Mutating an antibody Fv against a Leptospira WGR domain protein

The starting design is an antibody Fv of 229 residues, with a heavy and a light variable domain, set against the strands and an adjoining helical surface of a WGR domain protein from Leptospira. The target sequence may represent just one domain of that protein. All structures and binding changes described here are computed from predicted interfaces, not measured.

Target sequence: MKHYLTFQDDKSDKFWQIEVSENSFTVTYGKTGTSGQTQIKTFDDKEICLKEAKKLLSEKLKKGYVETDPPISSTSSDSSKKKTQLPQKLLFLKQNQK

Starting design: VH: QVQLVQSGAEVKKPGASVKVSCKASGYTFTSSQVQWVRQAPGQGLEWMGEITLINGKTEYTENFKDRVTMTRDTSTSTVYMELSSLRSEDTAVYYCARDPPGTSRLNYYAVWGQGTLVTVSS VL: DIQMTQSPSSLSASVGDRVTITCGASENIDDELNWYQQKPGKAPKLLIYGADKLEDGVPSRFSGSGSGTDFTLTISSLQPEDFATYYCQNAYDKPFTFGQGTKVEIK

Computed backbone of the complex, before any changes:
């Protein structure tokens, strides 16, 4: 389970990401364009971890976060051509821009 | 029942170090983070930093990063905060705190140690 | 760092009064704000998390509201045991800074 969310209004431009691995989930969040902060929570088993991660994801969606594609960083560094990307279209960023 | 029990009060001279312990019970020790908060006499609460218990990763505020070391011992379910080069301004009650276990809630400090008074005087 | 500014710094009120304490954040912290009560010689006690959610075992006369930068703790009918200092805390971004506190005194 891995989800990347953004929130943007006239005062905020931020991201929130959750990734489940075994019995732990990792939340990464912060202002768009930064590496953000990371929190790890560990549970007694995988099923509990996944349930709590889905609950947290649902709460963020209800607050007006929207799921988007993560920024183009290590995974698509040379997808079709080299890139030094545009700011508003994830221009040449290794970090989130939305 | 989750509890955090801290070591007893300490009296130190300027330039010394102090190491405060915080022992956890009542749940899986490594499930979350522990942070440290201090309070000087008659003053408010000051967040010092935190340690992630599963991997030992630490984060400190700029005010303390050169003098504080947080560690954990998973075999004894104990977290330590060591503050070096003590000054009279470091006289305070030092608290450990954490979020509740078994929930997805983050950064909710529902569980607190009883506090450790550290007095720095010459 | 996010600065948290509480108002007032102290107040006196009678039993039964409605008490309101405000907390302002220097930047948007969504609803990631906690309220604590602290009595002399004791550790802080969590009252409200996520701006408006009541911690288990906390009396329902306590309530929180707000989002973004402006937050309020309300005690609907002040009781003698509510004599304490109250702190807000940024729970959005590290460092998780506290307000300077509001001391509530019973007349």

Residues are numbered sequentially along each chain, not by an antibody numbering scheme, and binder residues are marked heavy or light. The heavy chain follows the target strand running from Q37 to T42. Its CDR-H1 hydrogen bonds to the backbone of target I40 and T42, while CDR-H3 surrounds target K41 and reaches helical E52. On the light chain, the acidic D30, D31 and E32 of CDR-L1 face target K14, K60 and K63, and CDR-L3 meets target Y29 and Q37.

1. Binding is evaluated for heavy S31N/S32W/I54N, which is predicted to hurt it. In the starting design, heavy S31 bonds backbone to backbone with target T42, heavy S32 grazes target I40 and K41, and heavy I54 of CDR-H2 packs against I40. The mutant cannot be placed reliably on the target, so its contacts are unknown. Tryptophan may crowd the strand, and asparagine is a poor substitute for a hydrophobic partner of I40, but these effects cannot be separated. The starting design is kept.

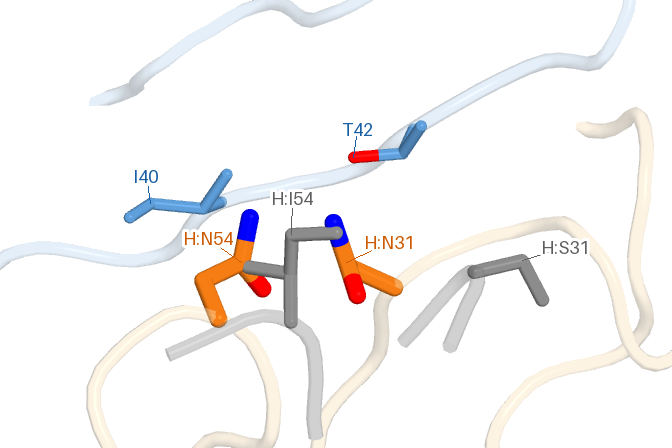
Heavy S31N and I54N are shown with target I40 and T42, with old side chains in gray, new ones in orange and target residues in blue. Throughout, dashed lines are the polar contacts of just the one model drawn; the text counts only contacts that most of the models share.

2. The light D93E/K94R substitution in CDR-L3 enhances predicted affinity for the target. Light D93 hydrogen bonds to target Q37, whereas E93 only brushes Q37 and Y29. Light R94 keeps the lysine's backbone hydrogen bond and packing with Q37 and adds a hydrogen bond to the backbone of target T38. Elsewhere, heavy D99 loses its salt bridge to target K41. Arginine's broad guanidinium group suits an exposed strand backbone and may explain the gain, although neither mutation is tested alone. Both are carried forward in the best design so far.

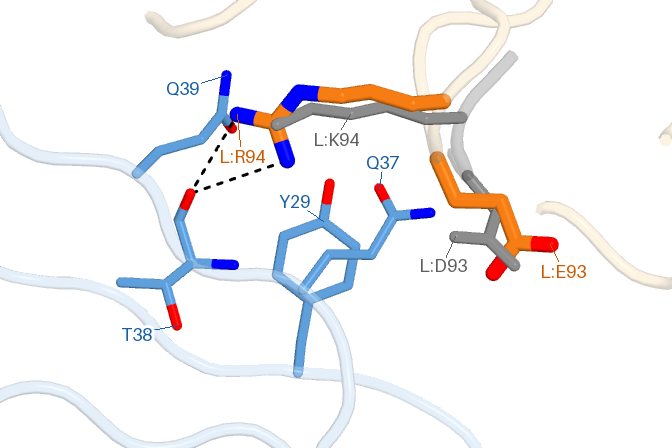
Light D93E and K94R are shown with target Y29, Q37, T38 and Q39.

3. With heavy T28P/S32R and light D31Y, the predicted affinity of the binder falls sharply. Proline lacks the hydroxyl through which heavy T28 bonds to target D44. Heavy R32 reaches the backbone of target T42, but presses a positive charge against target K41, and heavy P100 loses its backbone bond to that lysine. Light Y31 still packs against target K63 and bonds to K60, but gives up the aspartate's salt bridge to K63. Each mutation has a plausible cost, and none is kept.

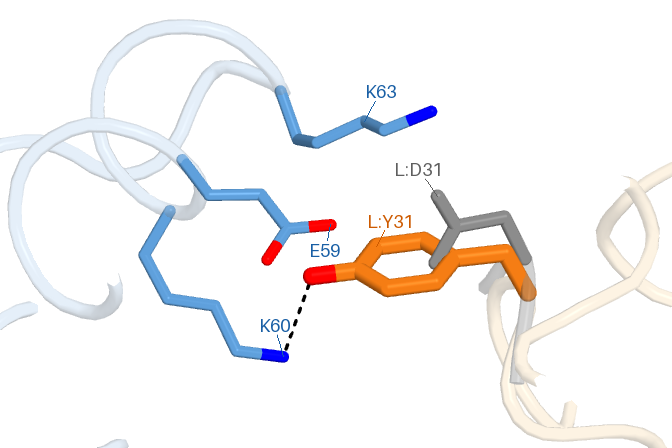
Light D31Y is shown with target E59, K60 and K63.

4. Should heavy N107D and light R94W be made, recognition of the target is expected to deteriorate greatly. Beforehand, heavy N107 in CDR-H3 hydrogen bonds to target Q39, and light R94 holds Q37 and T38 on the same strand. Afterward, no dependable binding arrangement emerges. Aspartate removes an amide donor and a rigid indole replaces the flexible arginine, so either could disturb the fit along this strand. The mutant is set aside.

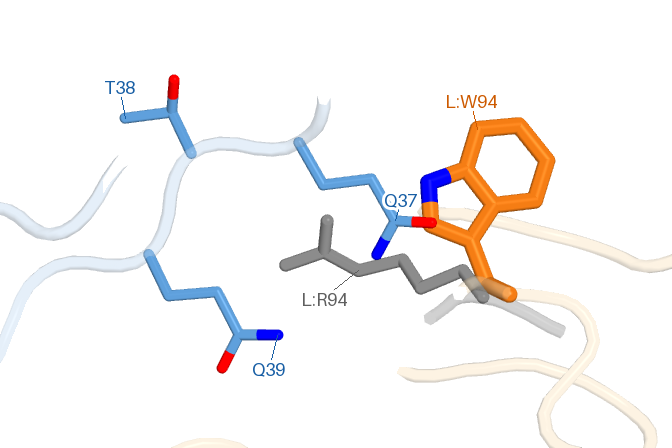
Light R94W is shown with target Q37, T38 and Q39.

5. Introducing heavy G102R and light N28T/R94A greatly decreases predicted affinity. Heavy G102 lies at the tip of CDR-H3, just touching target F43 and E52, and light N28 in CDR-L1 hydrogen bonds to target S12. The position of the mutant on the target is uncertain. Arginine may not fit where glycine sits, and alanine cannot reproduce the side-chain contacts of light R94, but no single cause is established. The best design so far remains mutant 2.

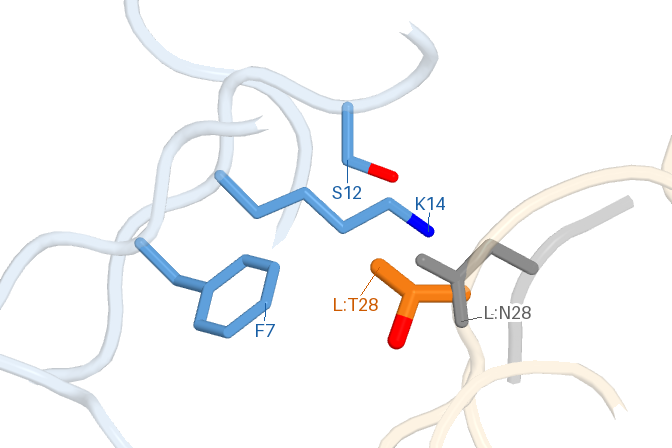
Light N28T is shown with target F7, S12 and K14.

6. Once heavy S104I is made, the binder is predicted to grip the target far more loosely than the best design so far does. This CDR-H3 serine nestles against target F25, E52 and L56 and hydrogen bonds to E52 through both backbone and side chain. Isoleucine packs against E52 and K55 but makes neither bond. Heavy P100 and R105 also lose their backbone bonds to target K41, despite some new CDR-H1 contacts. The site appears to need a small polar residue, with a branched hydrophobe displacing the loop. Serine stays.

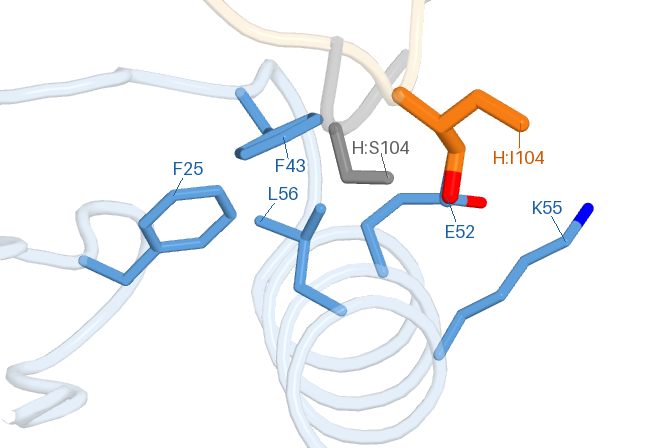
Heavy S104I is shown with target F25, F43, E52, K55 and L56.

7. Binding is evaluated for heavy S32E, which is predicted to weaken it. The serine only skims target K41, and an acid might seem a natural partner for that lysine. Yet the glutamate makes no lasting contact with the target, and heavy R105 loses its backbone bond to K41. Small gains at target T42 and Q37 evidently do not compensate. Since the mutants bearing tryptophan or arginine here also fare worse, the position may simply suit a small side chain. Serine is retained.

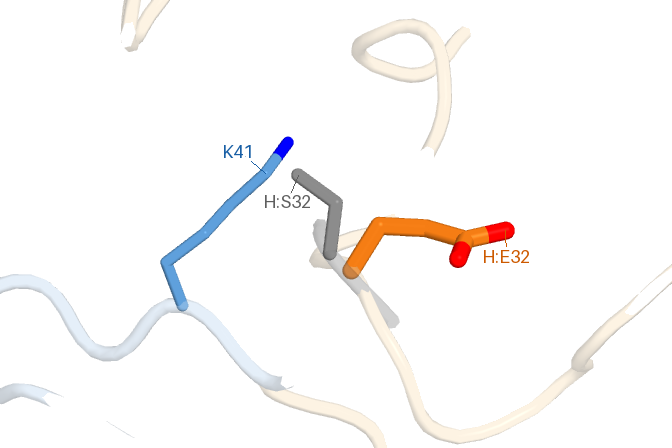
Heavy S32E is shown with target K41.

8. The heavy L106Y substitution strongly reduces predicted affinity. Leucine at this CDR-H3 position rests on target V27, Q39 and K41, where an aliphatic group can cover the valine and the carbon stems of the polar residues. With tyrosine, the complex has no well-defined arrangement. The longer, rigid ring probably does not fit this patch on the strands, and the mutation is dropped.

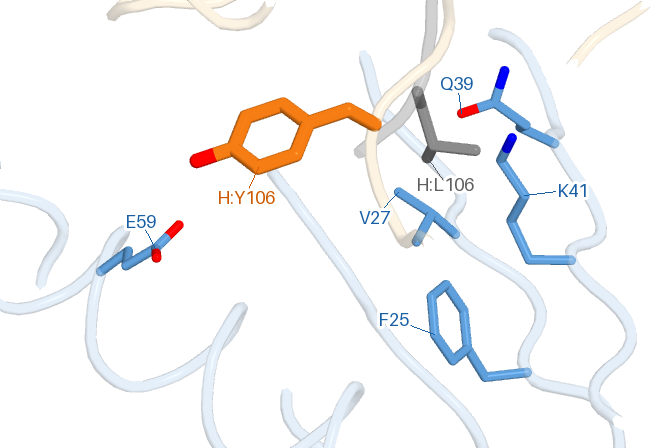
Heavy L106Y is shown with target F25, V27, Q39, K41 and E59.

9. With heavy L106H, predicted affinity also falls steeply. The leucine's packing against target V27, Q39 and K41 again gives way to a complex that cannot be modelled with confidence. Histidine is smaller than tyrosine, so size alone is an unlikely explanation. Both have flat rings bearing polar groups, which suggests that the patch prefers the shape and nonpolar character of leucine. Leucine stays.

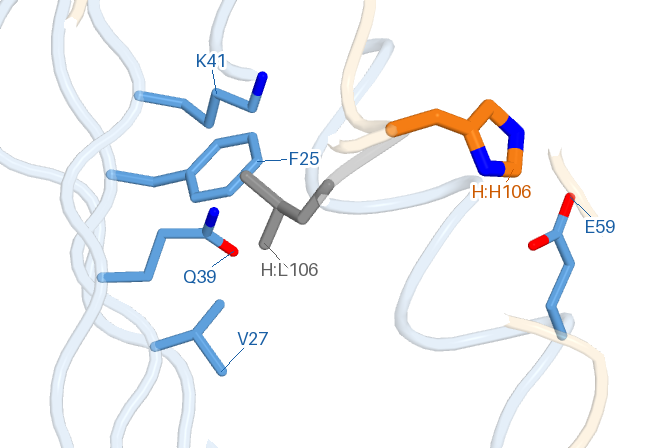
Heavy L106H is shown with target F25, V27, Q39, K41 and E59.

10. Should heavy S32R/L106T be made, recognition is predicted to deteriorate severely. Heavy T106 hydrogen bonds to target Q39 and packs against Q39 and K41, but no longer reaches V27. Heavy R32 again bonds to the target T42 backbone while crowding K41 with like charge. Heavy D99 regains its salt bridge to K41, but the bonds from heavy T28 to target D44 and from heavy P100 to K41 disappear. Lost hydrophobic cover and charge repulsion may both contribute. Neither mutation is kept.

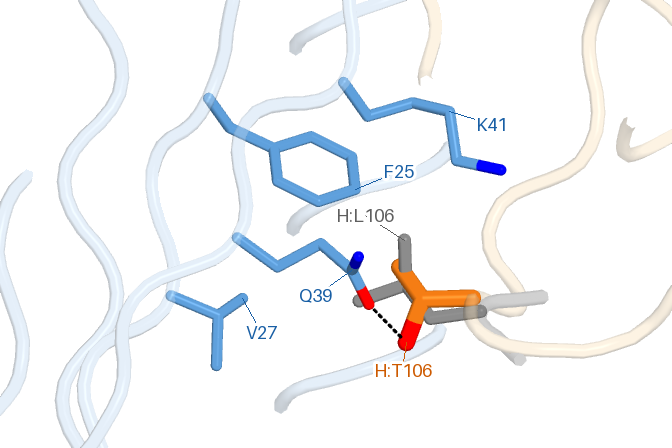
Heavy L106T is shown with target F25, V27, Q39 and K41.

11. Introducing light D30E increases predicted affinity. The CDR-L1 aspartate forms a salt bridge with target K14 and a hydrogen bond with Y65. Glutamate keeps both, packs against Y65, and extends its salt bridges to K60 and K63 on the helix. Light Y92 also gains a hydrogen bond to K14. The charge is unchanged, so the benefit most likely comes from reach: an extra methylene carries the carboxylate into the lysine cluster. This mutant becomes the best design so far.

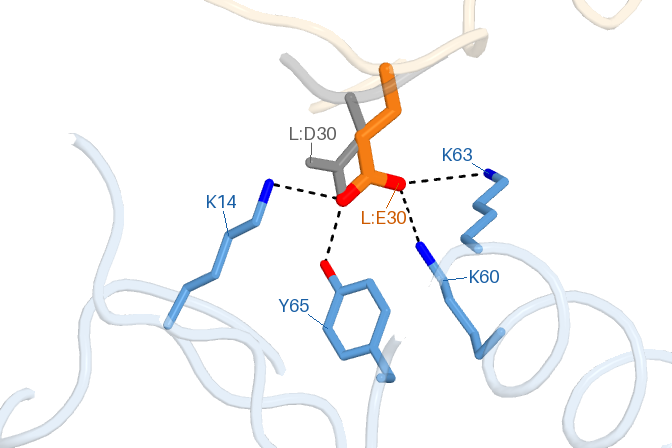
Light D30E is shown with target K14, K60, K63 and Y65.

12. Once heavy R105L/Y108E is made, the modelled grip on the target is much looser than that of the best design so far. Heavy R105 bonds to target K41 through its backbone, while heavy Y108 has no persistent target contact. The mutant finds no convincing placement. Leucine could in principle keep a backbone bond, so the existing contacts do not explain the loss. The tyrosine may instead support CDR-H3 from within the antibody. Both mutations are discarded.

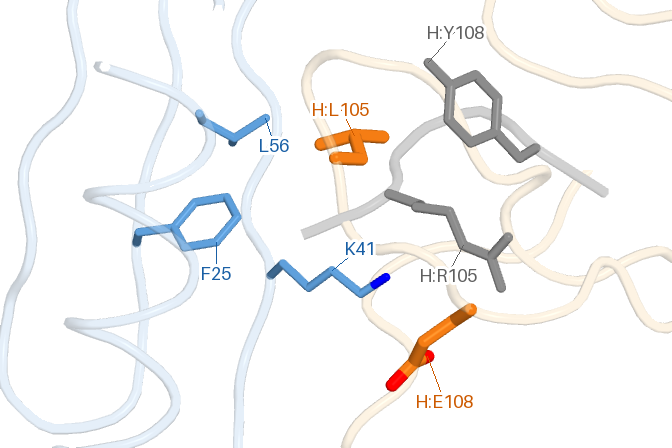
Heavy R105L and Y108E are laid onto the earlier design's pose, with target F25, K41 and L56.

13. Binding is evaluated for light R94S, which is predicted to hurt it. Serine retains the backbone bond to target Q37 and adds a side-chain bond to it, but loses the arginine's packing on Q37 and its bond to the T38 backbone. Light Y92 also releases target Y29, while the heavy chain picks up contacts with target Q39 and I40. This single mutation shows that arginine is favored over serine here, probably for its reach along the strand. Arginine stays.

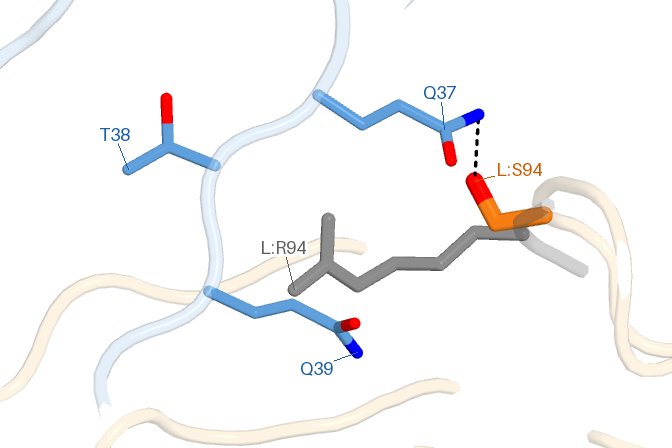
Light R94S is shown with target Q37, T38 and Q39.

14. The combination of heavy V34M/R105L and light E32D reduces predicted affinity. Heavy position 34 makes no steady target contact with either side chain, heavy L105 keeps the backbone bond to target K41, and light D32 keeps the salt bridge to target K63. Nearby, heavy S104 loses its packing against target L56, while heavy T52 gains packing against I40. These modest shifts do not clearly explain the decline. Because R105L allows a defined complex here, Y108E becomes the likelier source of the disruption in mutant 12. Nothing is carried forward.

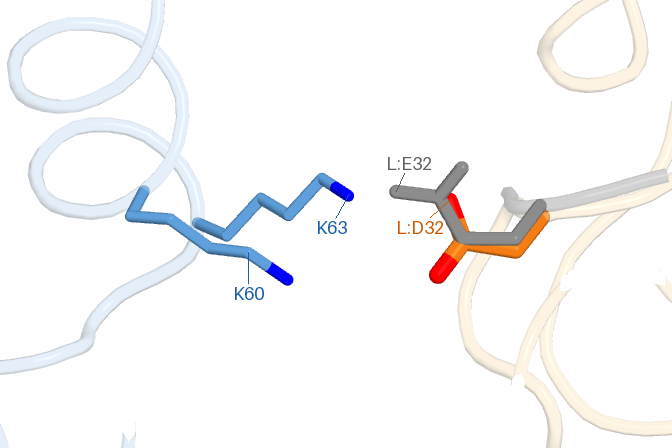
Light E32D is shown with target K60 and K63.

15. With heavy P100L and light E32D, predicted affinity stays about where it was. Heavy L100 preserves the proline's backbone bond to target K41. The shortened light D32 now only grazes target K63 instead of forming a salt bridge, and heavy S104 loses its packing against target F25. The mutations may each be tolerated, or their effects may cancel. The best design so far remains mutant 11.

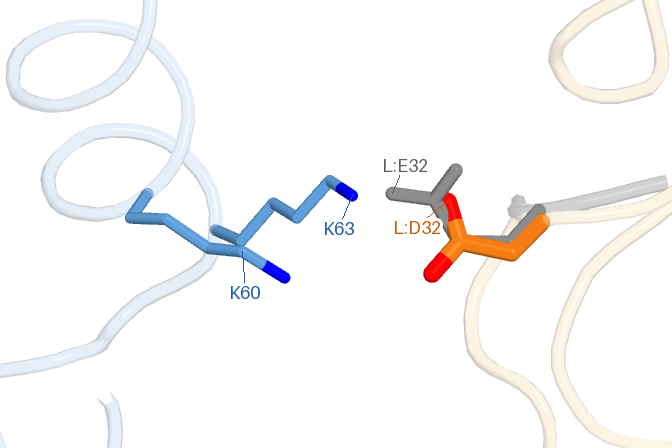
Light E32D is shown with target K60 and K63.

16. Should heavy V34M/P100L/Y109F be made, recognition of the target is expected to improve. Heavy positions 34 and 109 have no stable target contact before or after, and heavy L100 makes the same backbone bond to target K41 as proline. The contacts therefore do not explain the gain. Better internal packing or a more suitable CDR-H3 conformation is possible, but no one mutation can be credited. All three are carried forward in the best design so far.

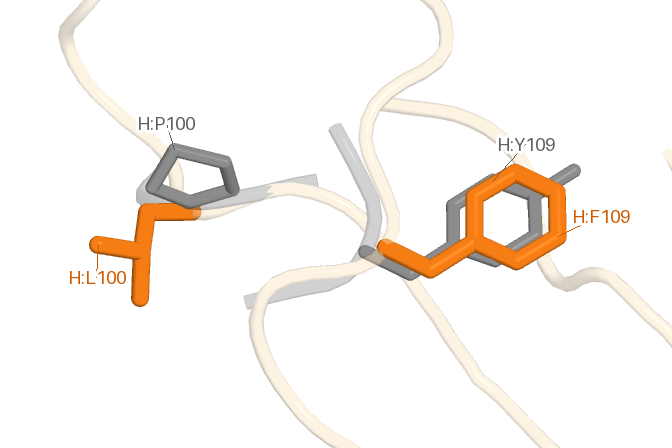
Heavy P100L and Y109F are shown, with no target residue close enough to be drawn.

17. Introducing heavy D99S/N107D and light Y92R markedly decreases predicted affinity. Heavy S99 gains a hydrogen bond to target K41, which the aspartate only grazes, and heavy D107 keeps the bond to target Q39. In CDR-L3, light R92 replaces the tyrosine's hydrogen bond to target K14 with a nearby like charge. Light E30 also loses its salt bridge to target K63, and heavy T103 loses a bond to K41. Repulsion at the lysine cluster is a plausible cause, though it is not isolated. The mutant is set aside.

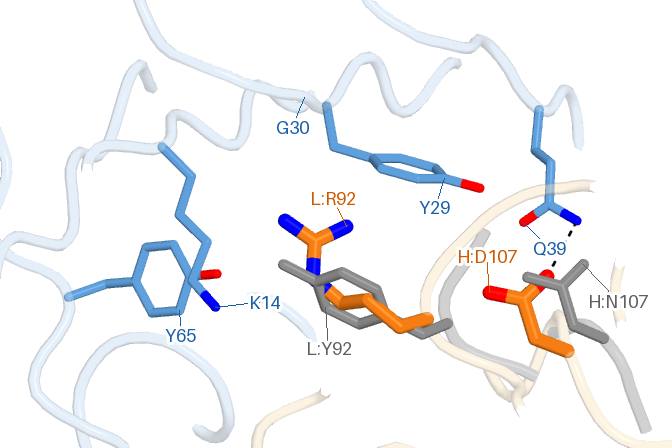
Light Y92R and heavy N107D are shown with target K14, Y29, G30, Q39 and Y65.

18. Once light E30D/E93R is made, the binder is predicted to hold the target more loosely than the best design so far does. Light D30 keeps the salt bridge to target K14 but loses the glutamate's contacts with K60, K63 and Y65. Light position 93 only brushes target Y29 and Q37 with either side chain. The result mirrors mutant 11 and points to the shortened acid, although the charge reversal at 93 may contribute. Neither mutation is kept.

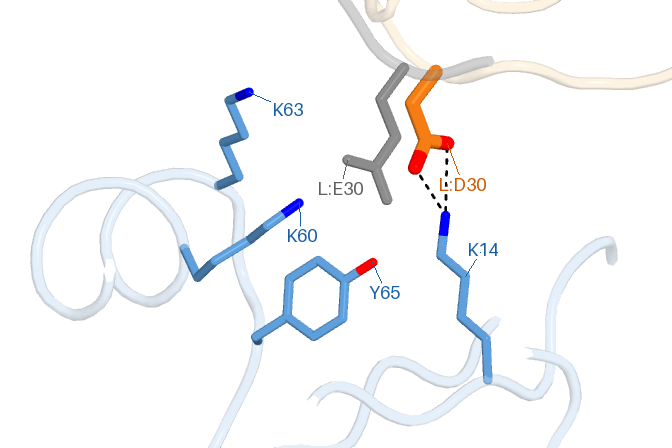
Light E30D is shown with target K14, K60, K63 and Y65.

The best design overall is mutant 16, which carries heavy V34M/P100L/Y109F and light D30E/D93E/K94R. It is predicted to bind far better than the starting design, with a confidently modelled interface.

Final design: VH: QVQLVQSGAEVKKPGASVKVSCKASGYTFTSSQMQWVRQAPGQGLEWMGEITLINGKTEYTENFKDRVTMTRDTSTSTVYMELSSLRSEDTAVYYCARDLPGTSRLNYFAVWGQGTLVTVSS VL: DIQMTQSPSSLSASVGDRVTITCGASENIEDELNWYQQKPGKAPKLLIYGADKLEDGVPSRFSGSGSGTDFTLTISSLQPEDFATYYCQNAYERPFTFGQGTKVEIK

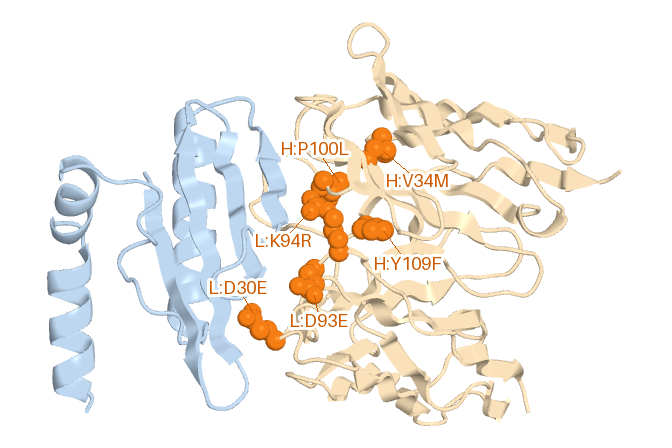
The whole final complex is shown with the target in pale blue, the binder in pale orange and the side chains that differ from the start as orange spheres.

The predictions favor a binder that follows the target strand from Q37 to T42 with hydrogen bonds. Heavy Q33 and S31 meet the backbone at I40 and T42, heavy N107 meets Q39, and the backbone of heavy L100, T103 and R105 holds K41. Around this core, they favor a small polar serine at heavy 104 for target E52, an aliphatic leucine at heavy 106 beside K41, a small residue at heavy 32, and a long arginine at light 94 for Q37 and T38. The target's K14, K60 and K63 are best met by acids in CDR-L1, particularly a glutamate at light 30 that is long enough to reach across the cluster and rest on Y65.

The predictions disfavor polar rings at heavy 106, a branched hydrophobe at heavy 104, and short side chains at light 94. Less directly, since the evidence comes from combined mutations, they also argue against positive charges at heavy 32 or light 92, next to the target's lysines.